The target is a MarR-family DNA-binding transcriptional regulator from Alphaproteobacteria.

Target sequence: MTAKMIFSEELWKVSRKMRTLFDARVRAEGLTLPRARALILLAKKDCVNQTELAEALEIEGPTLVPLLDGLERQGLIVRKPVDGDRRAKQVALTAAGQEQASHVNGLVKDFRSDVLKDVSEDDLKAAIRVFHAIARNMEAAC

Starting nanobody, numbered sequentially along the chain: QVQLVETGGGLVQPGGSLRLSCTASGFTSRLYAKTWYRQAPGKQRELVAVISYLFGTTNYTDSVRGRFTISRDNTKNMVYLQMNSLKPEDTAVYYCNVYLDDSWGQGTQVTVSS

Computed backbone of the complex, before any changes:
């Protein structure tokens, strides 16, 4: 009873604080969190065109366009047409984009180390199992 | 409910390569970290590789680091394991799953033997 009540408030607090802190670190590199995610995904070759990237980022197409415009203005990506399909433009990292994606991966690693310092592996696994159970419960409630 | 189908296993000579594929369905599986596990005869199932949800960060058990690569295609809800420089010690049934989930598919057999 008591733990369920406290857990919800702790989850909201921690989630907001982690997002705020990581966003600040990413902004220090001249990026936003969505732009940083896009760079990492492109570096891992998860997506090959704008439609695939929007789906991977879980954002709408109209939201993706300004995101890509920003990355292109920063010299981090290039966009080029795919033969026979004007709407399926290829998105690729420039050399600068690849370097920036590598740097962002380092920020993720450092952030993880900082915020999870002295947290045991067993506690992390328990928390992850709780998150999975909550996700299943929310799915069942729909 | 997750339904997992692993494919791509087979018999290969030492030093050879295989690419395993996994299709997950029954929920929004792209929102979870994905894993490959393996189980050799008479041994416990062990984690081989993981890829995180948000940033696609990967990690590997030491015995496969540098030889195996986990990757994903979120648009197709697919997870892959590229296995290079295969050794007889890699012989096992390989399973894909959501990290820490207890529901297992049938797996795909990988046999490395001359």
């Amino acid at each position: 009873m008591t733990a369920k009540m406290i857990f919800s408030e702790e989850l909201w607090k921690v989630s907001r604080k982690m997002r705020t802190l990581f966003d600040a670190r990413v902004r220090a590199e001249g990026l936003t969190l969505p732009r940083a995610r896009a760079l990492i995904l492109l570096a891992k070759k998860d997506c090959v065109n704008q439609t695939e990237l929007a789906e991977a980022l879980e954002i709408e197409g109209p939201t993706l366009v300004p995101l890509l415009d920003g990355l292109e203005r920063q010299g981090l990506i290039v966009r080029k047409p795919v033969d026979g399909d004007r709407r399926a433009k290829q998105v690729a990292l420039t050399a600068a984009g690849q370097e920036q994606a590598s740097h962002v991966n380092g920020l993720v690693k450092d952030f993880r180390s900082d915020v999870l310092k002295d947290v045991s592996e067993d506690d992390l696994k328990a928390a992850i199992r709780v998150f999975h159970a909550i996700a299943r419960n929310m799915e069942a409630a729909c | 409910q997750v339904q997992l189908v692993e494919t791509g296993g087979g018999l290969v000579q030492p030093g050879g390569s295989l690419r395993l594929s996994c299709t997950a369905s029954g929920f929004t599986s792209r929102l979870y970290a994905k894993t490959w596990y393996r189980q050799a005869p008479g041994k416990q199932r062990e984690l081989v590789a993981v890829i995180s949800y948000l940033f696609g960060t990967t990690n590997y058990t030491d015995s496969v680091r540098g030889r195996f690569t986990i990757s994903r295609d979120n648009t197709k809800n697919m997870v892959y394991l590229q296995m290079n420089s295969l050794k007889p010690e890699d012989t096992a049934v390989y399973y894909c799953n959501v990290y820490l989930d207890d529901s297992w598919g049938q797996g795909t057999q990988v046999t490395v033997s001359s």

Nothing here is measured experimentally: all structures and binding effects are computational predictions.

The first mutant, Y53F in the nanobody's CDR2, leaves predicted binding essentially unchanged. Tyr53 forms a hydrogen bond with target Glu58, whereas phenylalanine lacks the hydroxyl and makes no lasting contact. Elsewhere, binder Phe27 settles against target Glu139. The hydrogen bond appears dispensable, and the starting design remains the parent sequence.

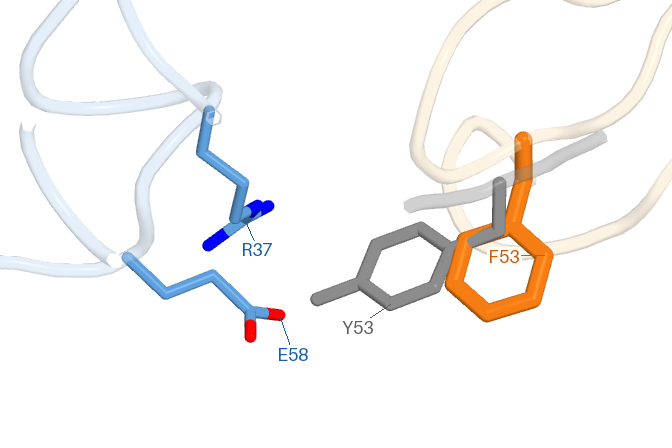
Y53F near target Arg37 and Glu58, with the old side chain in gray, the new one in orange and target residues in blue. Throughout, dashed lines are the polar contacts of just the one model drawn; the description keeps to bonds found in a majority of the models.

With T28L in CDR1, computed binding goes up. Thr28 only grazes target Glu139, and leucine just brushes Ala135 and Met138. The clearer changes lie elsewhere: binder Phe27 now rests against target Met138 and Glu139, and binder Gln1 gains a backbone hydrogen bond to Glu139. Leucine may help mainly by positioning its neighbours. This mutant becomes the parent sequence.

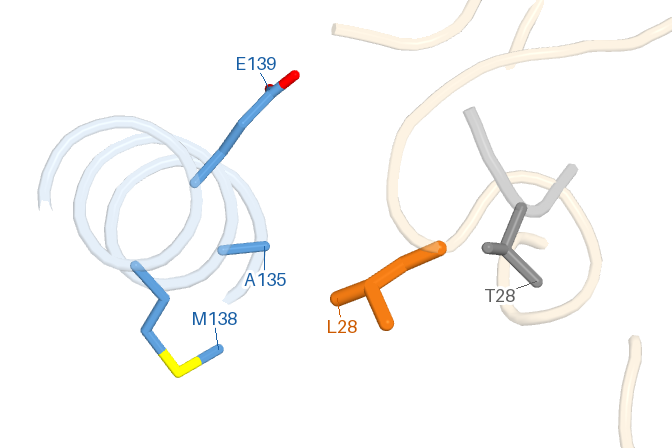
T28L with target Ala135, Met138 and Glu139.

L54Y, in CDR2, makes predicted binding much weaker. Leu54 lies against target Arg37 and forms a backbone hydrogen bond with it, while the tyrosine mutant has no reliable placement on the target. The larger, rigid ring may not fit where leucine meets the arginine's side chain.

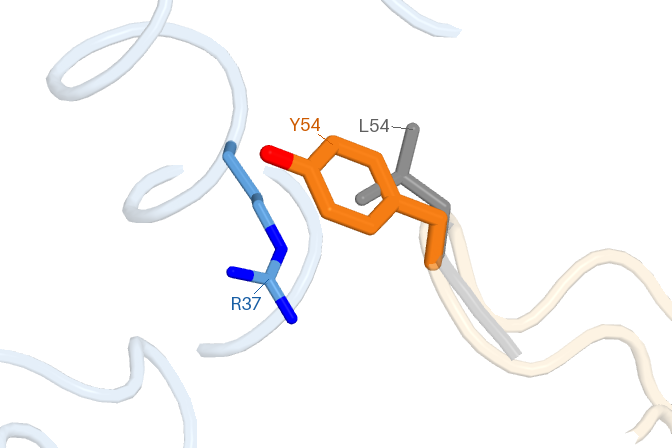
L54Y laid onto the parent's pose, beside target Arg37.

Computed binding goes down sharply with L100F in CDR3. Leu100 nestles against target Lys125 and Ile128, a surface where an aliphatic side chain can meet both isoleucine and the carbon stem of lysine. Phenylalanine is also hydrophobic, yet yields no dependable model of the complex, suggesting that size and shape matter here.

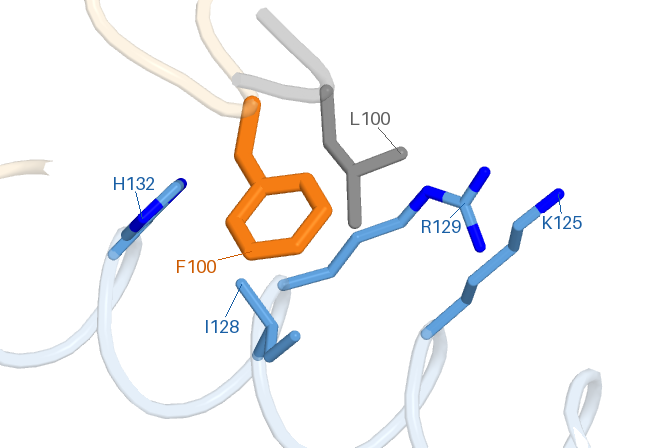
L100F laid onto the parent's pose, with target Lys125, Ile128, Arg129 and His132.

For L28I, predicted binding is far weaker. Leucine's light touch on target Ala135 and Met138 disappears, as do the contacts of binder Gln1 with target Glu139 and binder Phe27 with target Met138. A regained hydrogen bond from binder Tyr53 to target Glu58 does not compensate. Isoleucine, like the original threonine, branches next to the backbone, which may favor a less suitable loop shape.

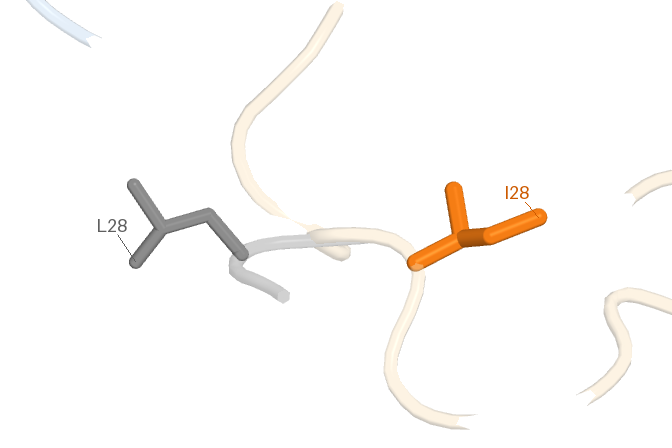
L28I, with the old binder laid onto the new pose and no target residue close enough to draw.

Putting a ring at the same position, L28F, makes computed binding go down. Phe28 leans on target Glu139 in place of Ala135 and Met138. Binder Arg30 gains a salt bridge to target Glu55, and binder Phe55 meets target Arg37, but the same Gln1 and Phe27 contacts are lost. Position 28 seems to matter more for the arrangement it supports than for what it touches.

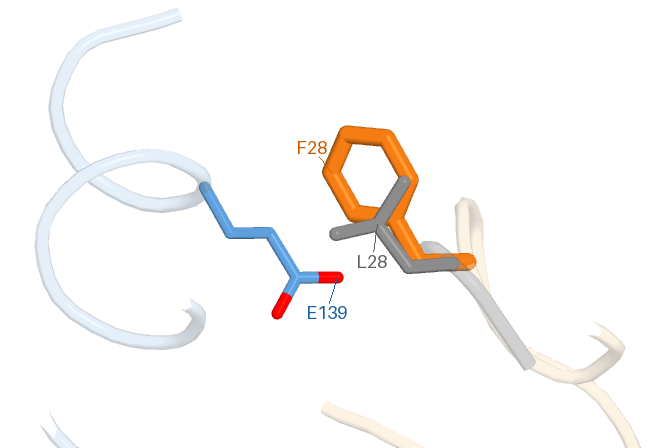
L28F beside target Glu139, with the old binder laid onto the new pose.

Predicted binding is weaker with K34M in CDR1. Neither lysine nor methionine holds a contact with the target, yet binder Gln1 again loses target Glu139, and binder Phe27 loses target Met138. The effect is presumably indirect, perhaps through the way residue 34 supports the loop.

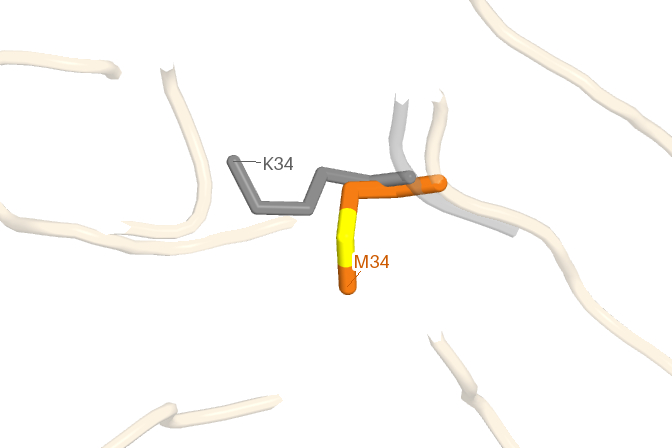
K34M, with no target residue near enough to draw.

Y53R sends computed binding down steeply. In this parent sequence Tyr53 only skims target Arg37, and with arginine the binder finds no trustworthy pose. Since phenylalanine was tolerated earlier, the aromatic ring may be what counts, or a positive charge may be unwelcome so near Arg37.

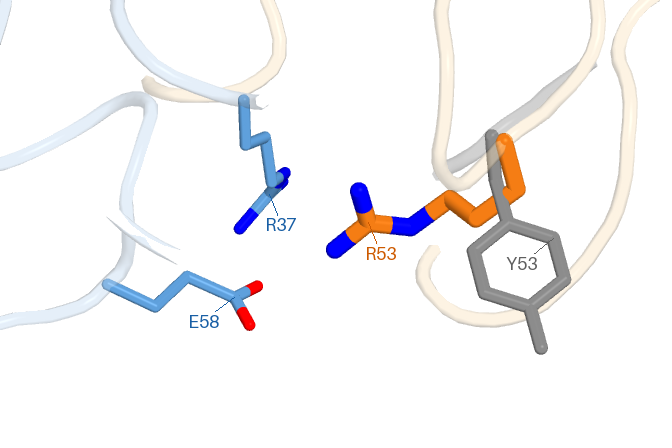
Y53R laid onto the parent's pose, with target Arg37 and Glu58.

The CDR1 mutation F27N gives weaker predicted binding. Phe27 spreads across target Met138, Glu139 and Cys142, while the small, polar asparagine hardly reaches Glu139. Binder Leu28 moves against target Glu139 and binder Phe55 against target Arg37, but these contacts apparently cannot replace a broad hydrophobic face at the target's C-terminal end.

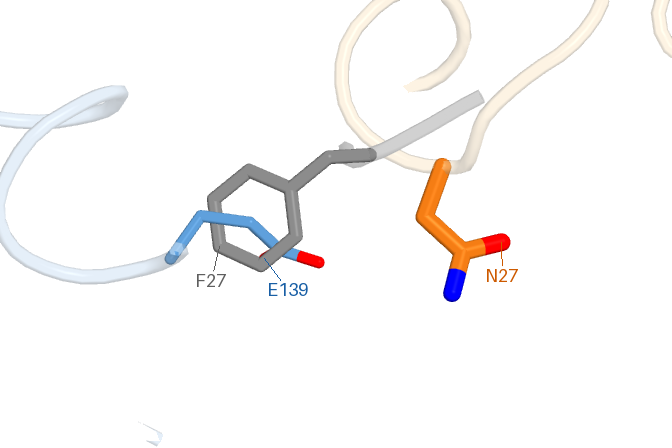
F27N beside target Glu139, with the old binder laid onto the new pose.

When CDR1 carries Y32H, computed binding goes down. Tyr32 sits against target His132, whereas histidine makes only glancing contact with His132 and Ala135. Binder Tyr53 gains a hydrogen bond to target Glu58, and binder Asp73 a salt bridge to target Lys45, without making up the difference. The smaller ring probably covers His132 less well.

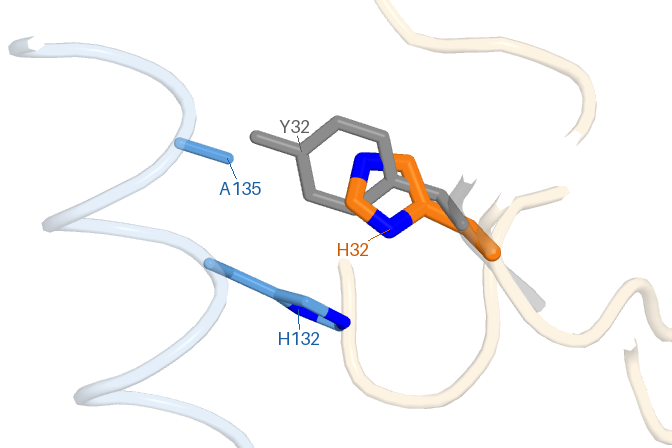
Y32H with target His132 and Ala135.

Y99V, in CDR3, leaves predicted binding much weaker. Tyr99 rests on target Ile128, and the valine mutant cannot be placed with confidence. Valine is hydrophobic but short, so it probably cannot supply the reach and surface of the ring.

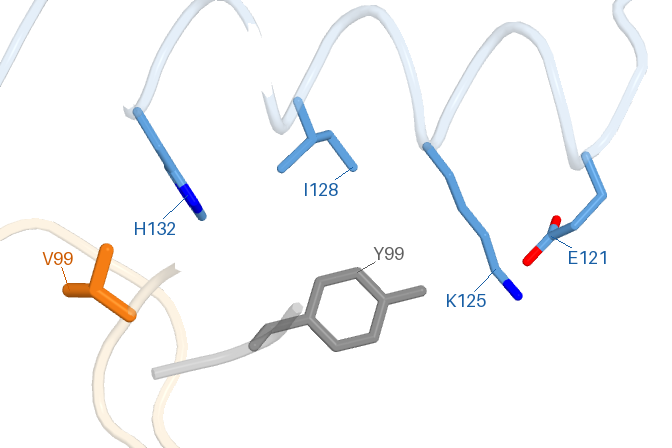
Y99V laid onto the parent's pose, with target Glu121, Lys125, Ile128 and His132.

With S52G in CDR2, computed binding goes down a long way. Ser52 has no persistent target contact, and the glycine mutant gives no credible pose, so contacts do not explain the result. Glycine might loosen the loop that presents binder Leu54 and Phe55.

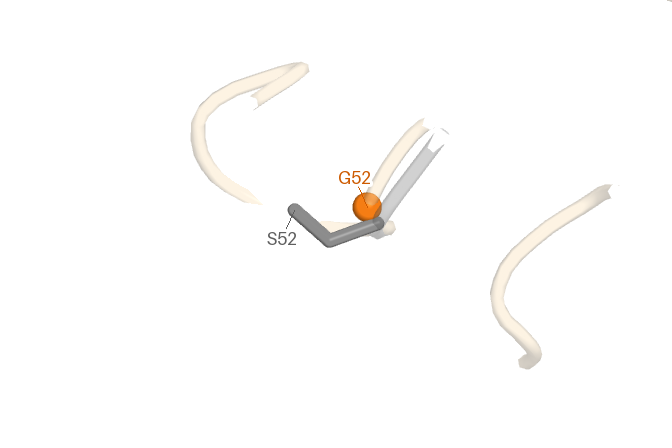
S52G laid onto the parent's pose, with no target residue close enough to draw.

G56L, in the same loop, makes predicted binding stronger. Gly56 offers only a backbone hydrogen bond to target Lys44. Leucine replaces this with side-chain packing against target Leu41 and Lys44, plausibly extending the hydrophobic patch begun by binder Phe55. The mutation is kept, so the parent sequence now carries T28L+G56L.

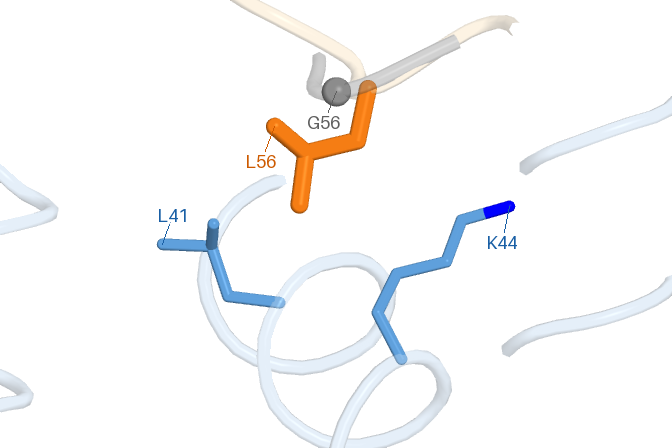
G56L with target Leu41 and Lys44.

On this new parent sequence, Y53R again makes computed binding go down sharply. Tyr53 now has no steady hold on the target, yet arginine once more leaves the complex without a convincing pose. This supports the idea that the ring helps shape the loop, though charge repulsion remains possible.

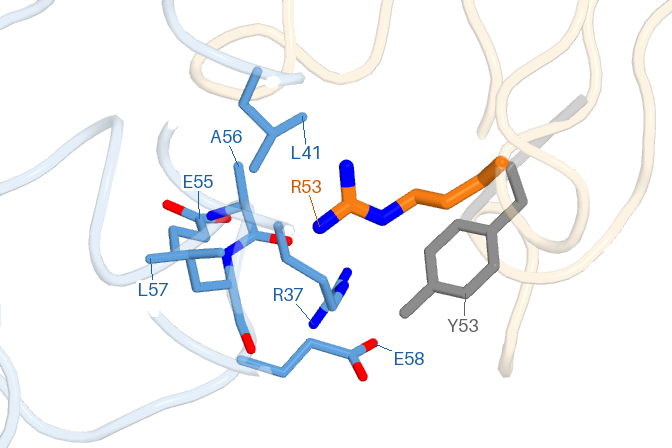
Y53R laid onto the parent's pose, with target Arg37, Leu41, Glu55, Ala56, Leu57 and Glu58.

Predicted binding is weaker for Y32R. Arginine lies against target His132 just as tyrosine does, and binder Leu54 gains a backbone hydrogen bond to target Arg37, but binder Phe27 slips off target Met138. Together with the histidine result, this suggests that tyrosine's large, neutral ring suits the site better than a smaller ring or a flexible, charged chain.

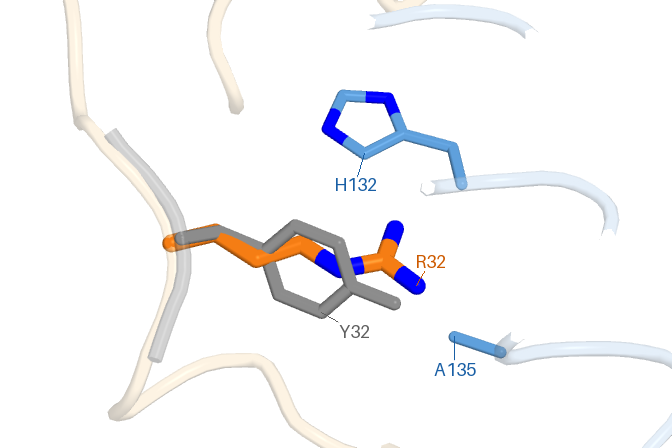
Y32R with target His132 and Ala135.

The best design overall is T28L+G56L. Its predicted binding is much stronger than that of the starting nanobody, and its modelled interface is moderately confident.

Final sequence: QVQLVETGGGLVQPGGSLRLSCTASGFLSRLYAKTWYRQAPGKQRELVAVISYLFLTTNYTDSVRGRFTISRDNTKNMVYLQMNSLKPEDTAVYYCNVYLDDSWGQGTQVTVSS

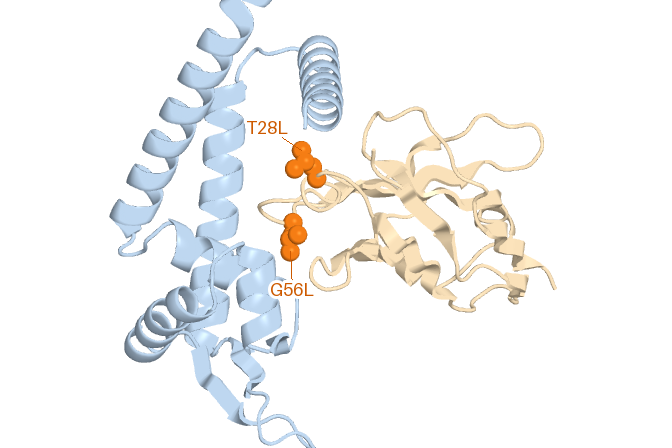
The final complex, with the target in pale blue, the binder in pale orange and the side chains that differ from the start as orange spheres.

The predictions favor a binder that covers two helical regions of this target with well-fitted hydrophobic side chains. In the first, binder Leu54 meets target Arg37, Phe55 lies against target Phe22, Ile40 and Val108, and Leu56 covers target Leu41 and Lys44. Leucine is preferred to tyrosine at 54 and to glycine at 56, while Phe55 was never varied.

In the second region, toward the target's C-terminus, the predictions favor aromatic rings at binder positions 27, 32 and 99: phenylalanine on target Met138 and Glu139, tyrosine on His132, and tyrosine on Ile128. Binder position 100 is better served by leucine than phenylalanine against target Lys125, Ile128 and Arg129.

Further contacts join binder Gln1 to target Glu139, Arg30 to target Glu55, Asp73 to target Lys45, and Thr75 to target Glu52. None of these binder residues was mutated, and extra salt bridges or hydrogen bonds did not rescue the mutants that lost packing.

Residues with little direct contact matter too, and the predictions favor Leu28, Lys34, Ser52 and either tyrosine or phenylalanine at 53. They argue against shrinking the contacting rings, swapping the fitted leucines for aromatics, and placing isoleucine at 28, glycine at 52 or arginine at 32 or 53.